Student: The target is a nucleotidyltransferase domain from Bacteroidales: MNRKELVKRLKYMIKSVAPNSQTILYGSEARGEAKQNSDIDILILVDKDTVSPMEEDVITAPIYDLEIETGTIISPIVMTRKAWEAAKRKTVFYYNVMKDGVLL

The starting design is a 68-residue minibinder: MNYEDYGVKVTRNEAKKSLKITIDNPNLRDSEKRELAREIVRDFKKRGYDVVGKVRDDGSITIYVRAV

The predicted pose of the binder on its target:
């Protein structure tokens, strides 16, 4: 499975387990600079006030299975949309994602 | 890290220069098995091996490692 097919599979799998979420690809994959051993960096925004560890596991477990099965490193971050919006003037992470991120 | 301390099974195939690593420890939750498997995959990939895994329906995980 090539990396573009893997990203497409991630998009549809995340929509299946978290239908009201929004997924942003960032980092080297989003910039078109990824190498074969690069991480696939994704930010998953959920429309909830809070996310429990169990709710996060529901989303990340199939992502980690895909990492294990493909040997491609996938680095998901799950946040509420509320927490993401609150970060917009405070973190380098927010800036970097907004600079280069691609909505999937 | 000595992965056998975590109750994983390692089978060598000397003719093919490969390893089969099985994570089926009943004392580990599925999330703990995944985290261990991810650590193993990343470690061998960093060392330049060809690595691919299989997550089974019963929650066990097998990792195949081969020299490139």
């Amino acid at each position: 499975m090539n990396r573009k097919e893997l990203v497409k599979r991630l998009k549809y799998m995340i929509k299946s387990v978290a239908p009201n979420s929004q997924t942003i690809l960032y980092g080297s994959e989003a910039r078109g600079e990824a190498k074969q051993n690069s991480d696939i960096d994704i930010l998953i925004l959920v429309d909830k006030d809070t996310v429990s560890p169990m709710e996060e596991d529901v989303i990340t477990a199939p992502i980690y299975d895909l990492e294990i099965e493909t040997g491609t490193i996938i680095s998901p971050i799950v946040m509420t949309r509320k927490a993401w919006e609150a970060a917009k003037r405070k973190t380098v992470f927010y800036y970097n994602v907004m600079k280069d991120g691609v909505l999937l | 890290m000595n992965y056998e301390d975590y109750g994983v099974k390692v089978t060598r195939n000397e003719a093919k220069k490969s390893l089969k690593i099985t994570i089926d420890n009943p004392n580990l939750r599925d999330s703990e098995k995944r985290e261990l498997a991810r650590e193993i995959v990343r470690d061998f990939k960093k060392r330049g091996y060809d690595v691919v895994g299989k997550v089974r329906d019963d929650g066990s995980i097998t990792i195949y490692v081969r020299a490139v």

Where do they meet?

Tutor: The binder's first helix and third strand lie against a target helix bearing Y64, I68 and the acidic D65, E67 and E69, followed by a loop with G71 and I73. Every structure and effect on binding here is computed, not measured. Edited residues are the binder's, and the partners they touch are the target's.

Student: The first trial is T11E/E35D, in the first strand and the helix, where neither residue has a steady partner. What should I anticipate?

Tutor: A predicted improvement, making this the running best. Neither new residue holds a contact either, so the interface doesn't explain the gain.

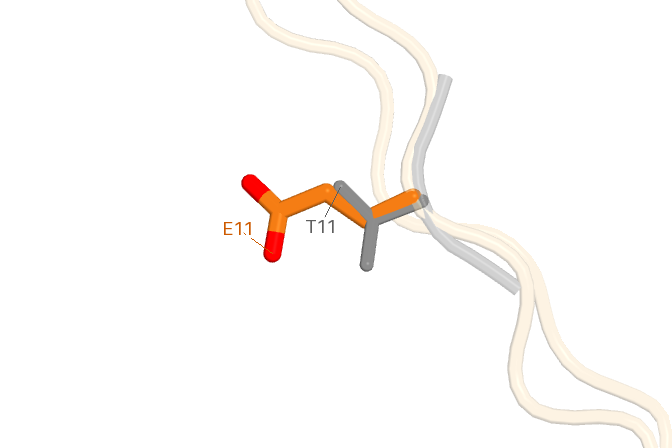
T11E is shown with the old side chain gray and the new one orange; target residues, otherwise blue, are too distant to appear. The close-ups each come from a single predicted structure, whose polar contacts are dashed; the discussion ignores those that don't recur across predictions.

Student: Helix residue R34 touches A61 and I68 and forms a salt bridge with D65, while G53, in the third strand, hydrogen-bonds to I68 backbone to backbone. How does R34A/G53S affect complex formation?

Tutor: It is predicted to be strongly disfavoured, and the binder can't be placed reliably. Alanine cannot form the salt bridge, and serine may crowd the backbone pairing; either could be responsible.

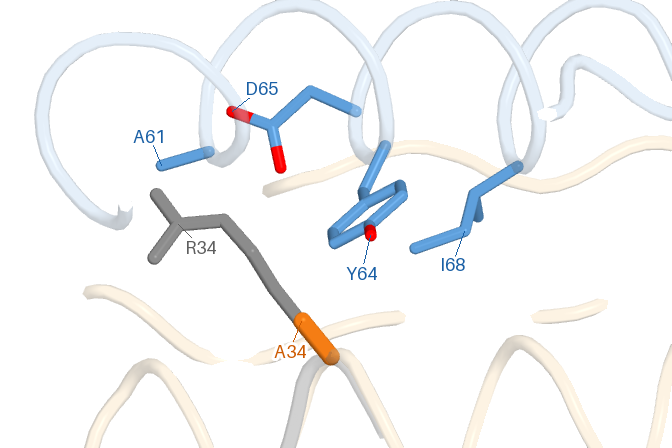
R34A is laid onto the earlier pose beside target A61, Y64, D65 and I68.

Student: R38, on the helix, rests against Y64 and I68 and pairs with E67. Which way does binding move with R38F?

Tutor: Sharply downward in the prediction, with no dependable pose. A ring might seem suited to Y64, but it probably can't replace arginine's flexible stem and charged tip.

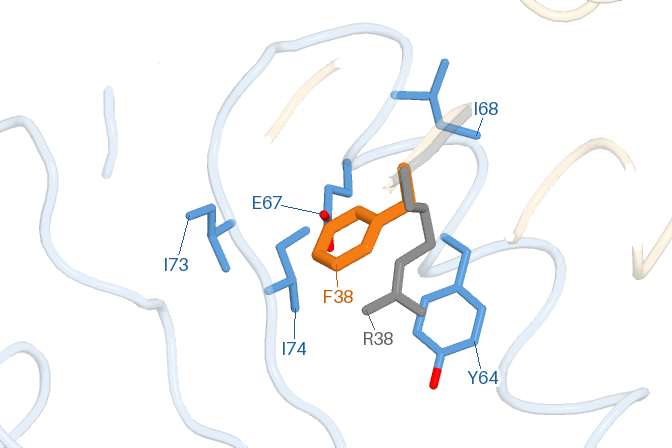
R38F is overlaid on the earlier pose near target Y64, E67 and I68.

Student: What would you expect from R34L/R38V, replacing both arginines that flank I68 and pair with D65 and E67?

Tutor: A large predicted decline, leaving the binder's position uncertain. Hydrophobic side chains alone seem a poor match for a patch bordered by acids, though the edits can't be separated.

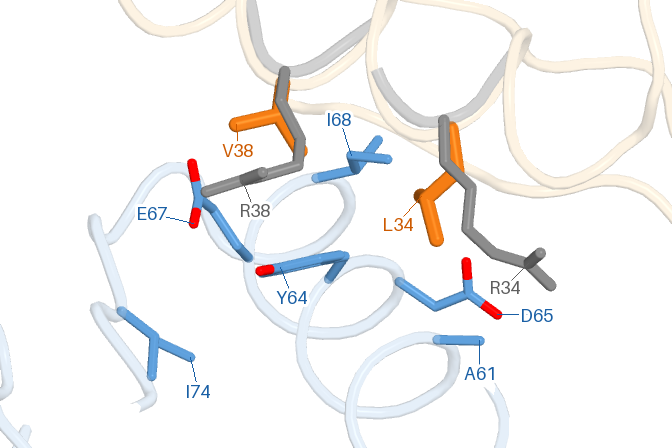
R34L/R38V is laid onto the earlier pose beside target Y64, D65, E67 and I68.

Student: Helix residue R42 pairs with E67 and touches I73, and V52, in the third strand, grazes I68 and E69. What does R42G/V52L do to complex formation?

Tutor: It is predicted to be disfavoured. G42 has no steady partner, and L52 only brushes E69. The lost salt bridge is a plausible cause, and glycine may loosen the helix, but L52 could contribute.

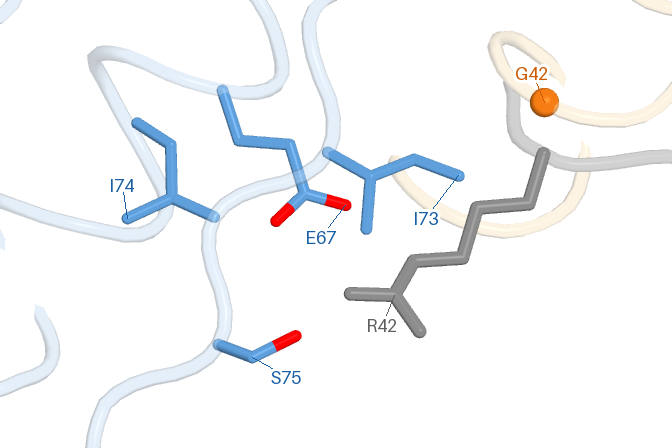
R42G appears with target E67, I73, I74 and S75.

Student: R38K keeps the positive charge beside Y64, E67 and I68. In which direction does binding go, if any?

Tutor: Steeply downward, by the prediction, with no trustworthy placement. Charge alone appears insufficient; arginine's longer reach or flat, hydrogen-bonding guanidinium group may matter.

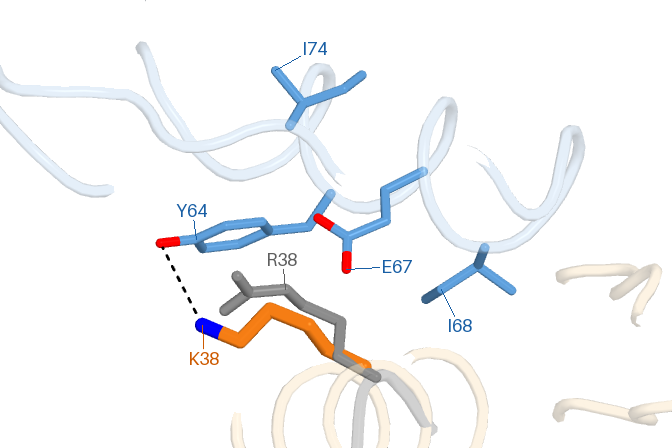
R38K appears with target Y64, E67, I68 and I74.

Student: And R34K/F44Y? R34 contacts A61, D65 and I68, while F44, also on the helix, has no steady partner.

Tutor: An improvement is predicted, and this becomes the running best. K34 keeps the D65 salt bridge and I68 contact, and Y44 stays off the target. Elsewhere, binder V41, R42 and K45 gain packing against G71, E67 and N37 respectively, while binder V55 and I61 lose theirs. The binder may settle toward the target loop, though neither edit can be credited alone.

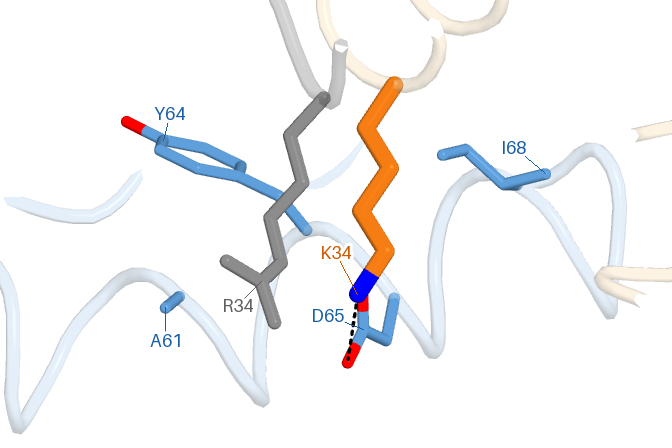
R34K appears with target A61, Y64, D65 and I68.

Student: On the helix, A37 sits against I68, and K46 pairs with D39 and touches I73. How does complex formation respond to A37F/K46Y?

Tutor: It is predicted to be heavily disfavoured, with no clear docking arrangement. Phenylalanine may be too large for the space against I68, and tyrosine gives up a salt bridge.

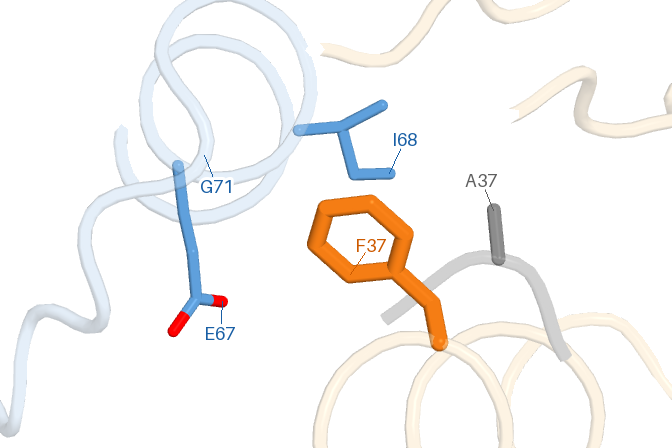
A37F appears with target E67, I68 and G71.

Student: V52 now skims the target from I68 to G71. Which direction for V52Q?

Tutor: Upward: predicted binding improves, and Q52 joins the running best. It only grazes I68 and E69. A polar side chain may suit this acidic edge, but the contacts offer no clear explanation.

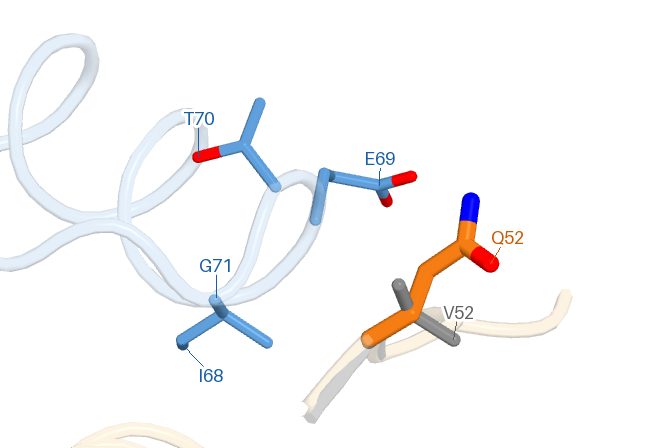
V52Q appears with target I68, E69, T70 and G71.

Student: What should I anticipate from A37R, at the alanine facing I68?

Tutor: A large predicted decline, with no reliable pose. Despite the acids nearby, arginine probably lacks room, which also fits the phenylalanine variant.

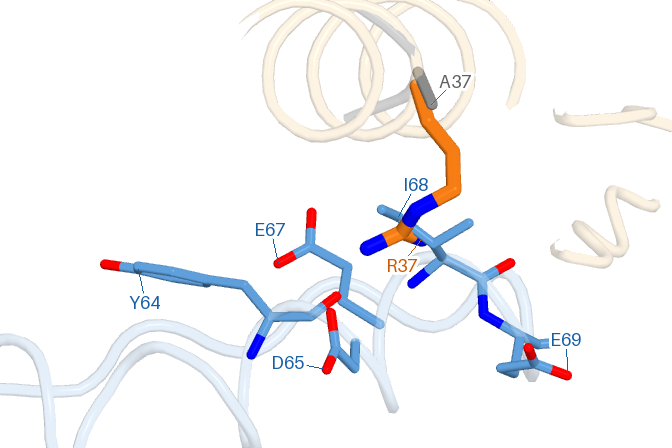
A37R is overlaid on the earlier pose near target D65, E67, I68 and E69.

Student: R38 now lies against Y64 and I68 without its salt bridge, and K54, in the third strand, has no steady partner. What does R38Q/K54V mean for complex formation?

Tutor: It is predicted to be strongly disfavoured, and the placement becomes uncertain. Shorter, neutral glutamine fits the pattern of losses at position 38, although V54 may share the blame.

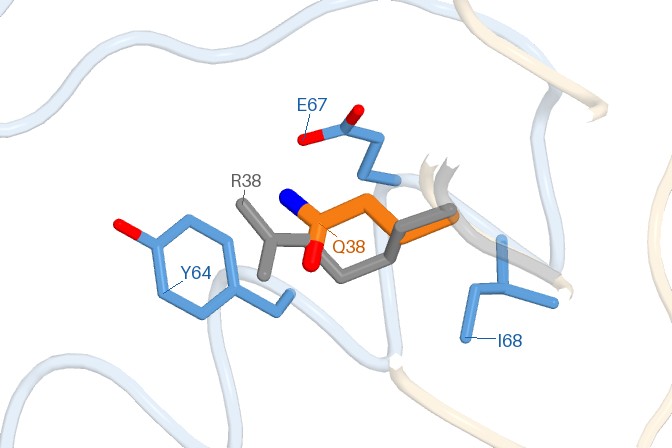
R38Q is laid onto the earlier pose beside target Y64, E67 and I68.

Student: V55, in the third strand, only just reaches I68 and E69. Which way does V55I move binding?

Tutor: Upward in the prediction, so it enters the running best. I55 nestles against D65, I68 and E69. Its extra carbon probably closes a gap while preserving the branched shape that suits a strand.

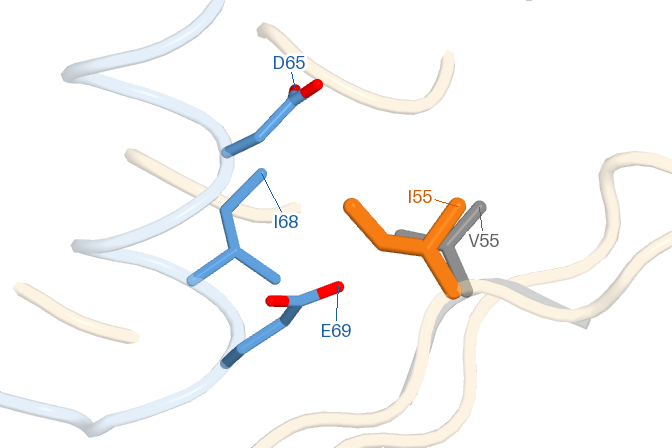
V55I appears with target D65, I68 and E69.

Student: R42 now pairs with E67, touches I73 and hydrogen-bonds to the I74 backbone, while I55 covers D65, I68 and E69. What would you expect of R42K/I55T?

Tutor: A large predicted decline. K42 retains only I73, T55 has no steady contact, and binder G53 loses a backbone hydrogen bond to E69. Both edits apparently remove support, in unknown shares.

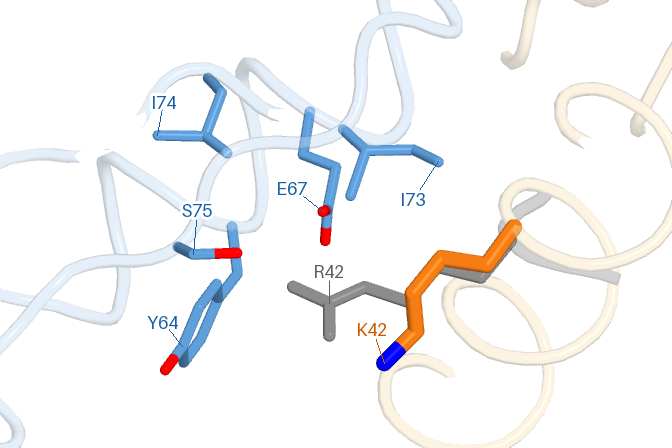
R42K appears with target Y64, E67, I73 and I74.

Student: Helix residue V41 leans on G71. How does V41N affect complex formation?

Tutor: It is predicted to be disfavoured. N41 merely brushes E67, I68 and G71. Binder R42 and K45 lose packing against E67 and G71 respectively, and binder G53 loses its bond to E69. Valine's nonpolar surface may seat the helix against the target's glycine, steadying its neighbours.

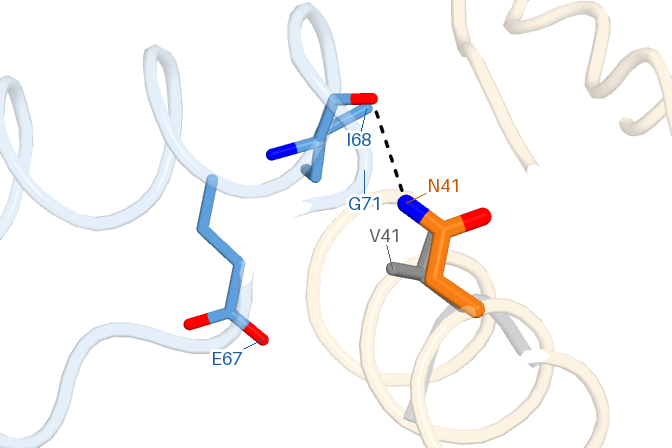
V41N appears with target E67, I68 and G71.

Student: R38 lies on Y64 and I68, and I61, in the fourth strand, grazes I68. Which direction for R38M/I61L?

Tutor: Far downward, as predicted binding goes, with no dependable pose. Methionine mimics arginine's stem but lacks its tip, a likely cause, though L61 isn't tested alone.

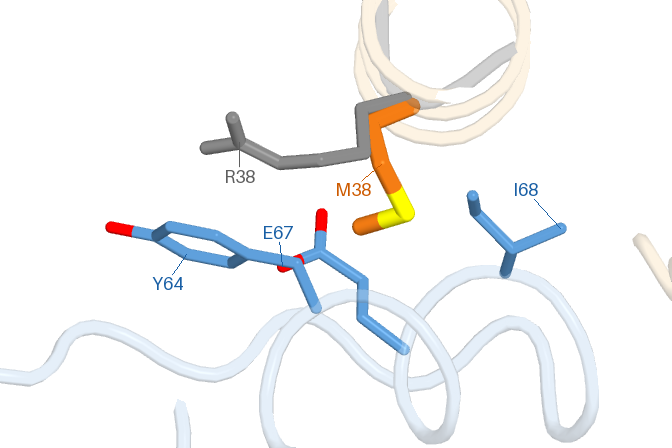
R38M is overlaid on the earlier pose near target Y64, E67 and I68.

Student: Helix residue K45 touches target N37, G71 and I73 and hydrogen-bonds to the G71 backbone. What should I anticipate from K45I?

Tutor: Essentially no predicted change, so the running best keeps lysine. I45 touches the same residues plus T72, while the hydrogen bond goes and binder V41 loses its G71 packing. New nonpolar contact may offset those losses.

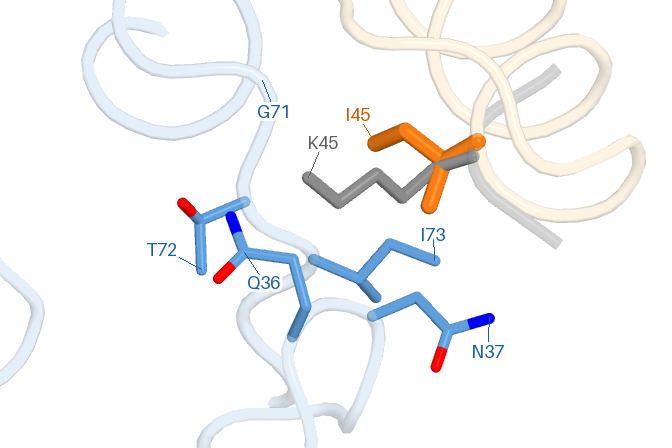
K45I appears with target N37, G71, T72 and I73.

Student: E11T restores the starting residue at a position without steady contacts. What happens to complex formation?

Tutor: It is predicted to be about unaffected, and E11 stays. T11 has no steady partner either, suggesting that this position matters little in the present design.

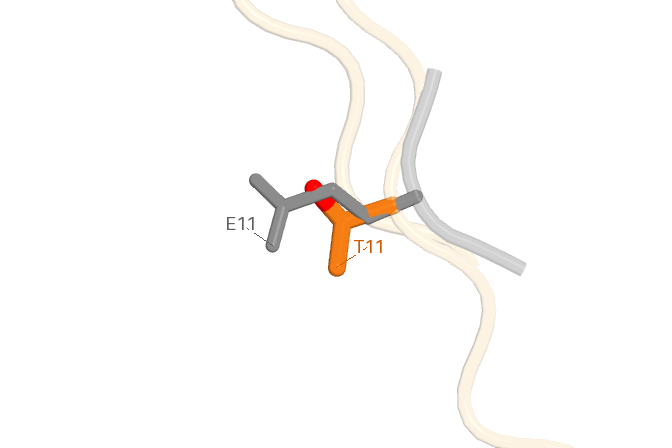
E11T is shown with no target residue close enough to draw.

Student: R38 rests on Y64 and I68, and Q52 skims I68, E69 and G71. Which way does R38E/Q52I go?

Tutor: Predicted binding drops steeply, and the binder has no reliable placement. Glutamate probably repels target E67, and losing the favourable Q52 may add to the cost.

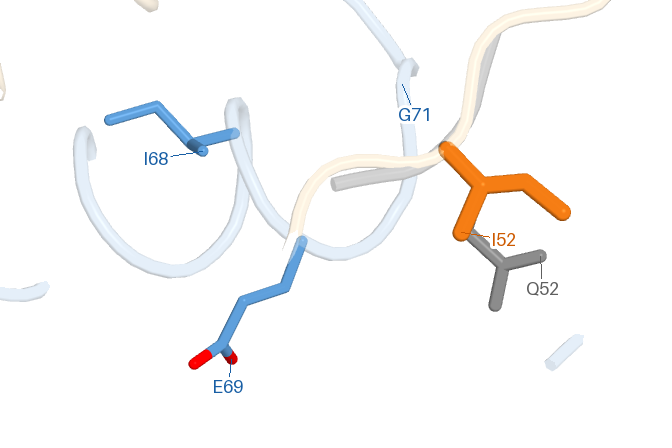
Q52I is laid onto the earlier pose beside target I68, E69 and G71.

Student: What would you expect from R42L, replacing the arginine that engages E67, I73 and I74?

Tutor: A large predicted decline. L42 keeps only I73, while binder K45 loses N37 and binder K46 loses I73. Leucine supplies neither the salt bridge nor the hydrogen bond, which probably anchor this part of the helix.

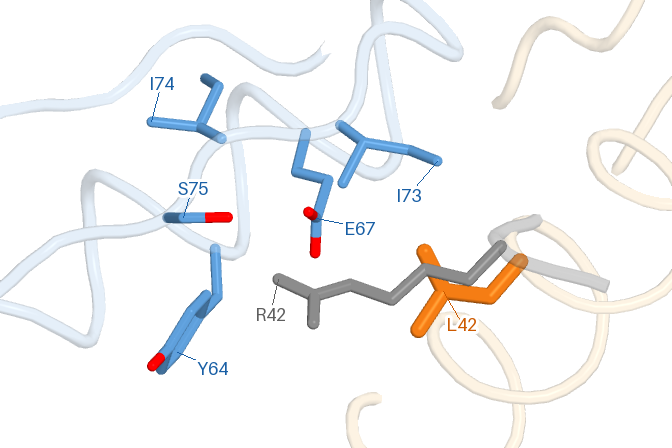
R42L appears with target Y64, E67, I73 and I74.

Student: Which design is best overall?

Tutor: The one carrying T11E/R34K/E35D/F44Y/V52Q/V55I, predicted to bind far better than the start, with a confidently modelled interface: MNYEDYGVKVERNEAKKSLKITIDNPNLRDSEKKDLAREIVRDYKKRGYDVQGKIRDDGSITIYVRAV

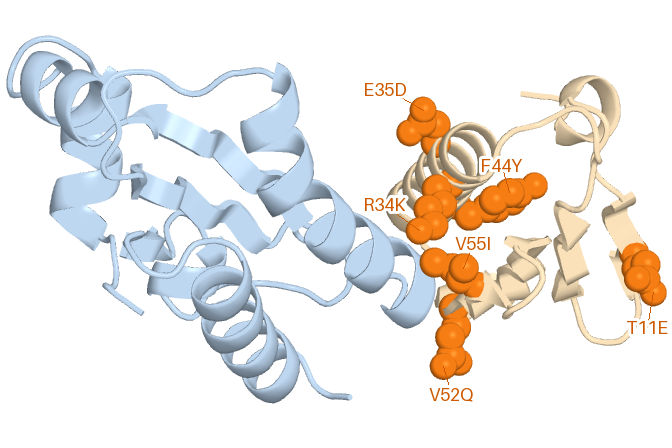
The final complex shows the target in pale blue and the binder in pale orange, with side chains that differ from the start as orange spheres.

Student: So what does this target want from a binder?

Tutor: The predictions favour a helix and strand that enclose target I68, with positive charges meeting the neighbouring acids. On the binder's helix, they favour arginine at 38 against Y64 and I68, where even lysine fares badly, and arginine at 42 to engage E67 and the I74 backbone. Lysine or arginine at 34 can pair with D65. Position 37 seems to need a small side chain, and 41 a nonpolar one such as valine, while 45 accepts lysine or isoleucine.

On the binder's strand, they favour isoleucine at 55 and glutamine at 52, with G53 pairing to the target backbone, though the need for glycine is never isolated. They argue against bulk at 37, asparagine at 41, and trading the interface arginines for purely hydrophobic side chains.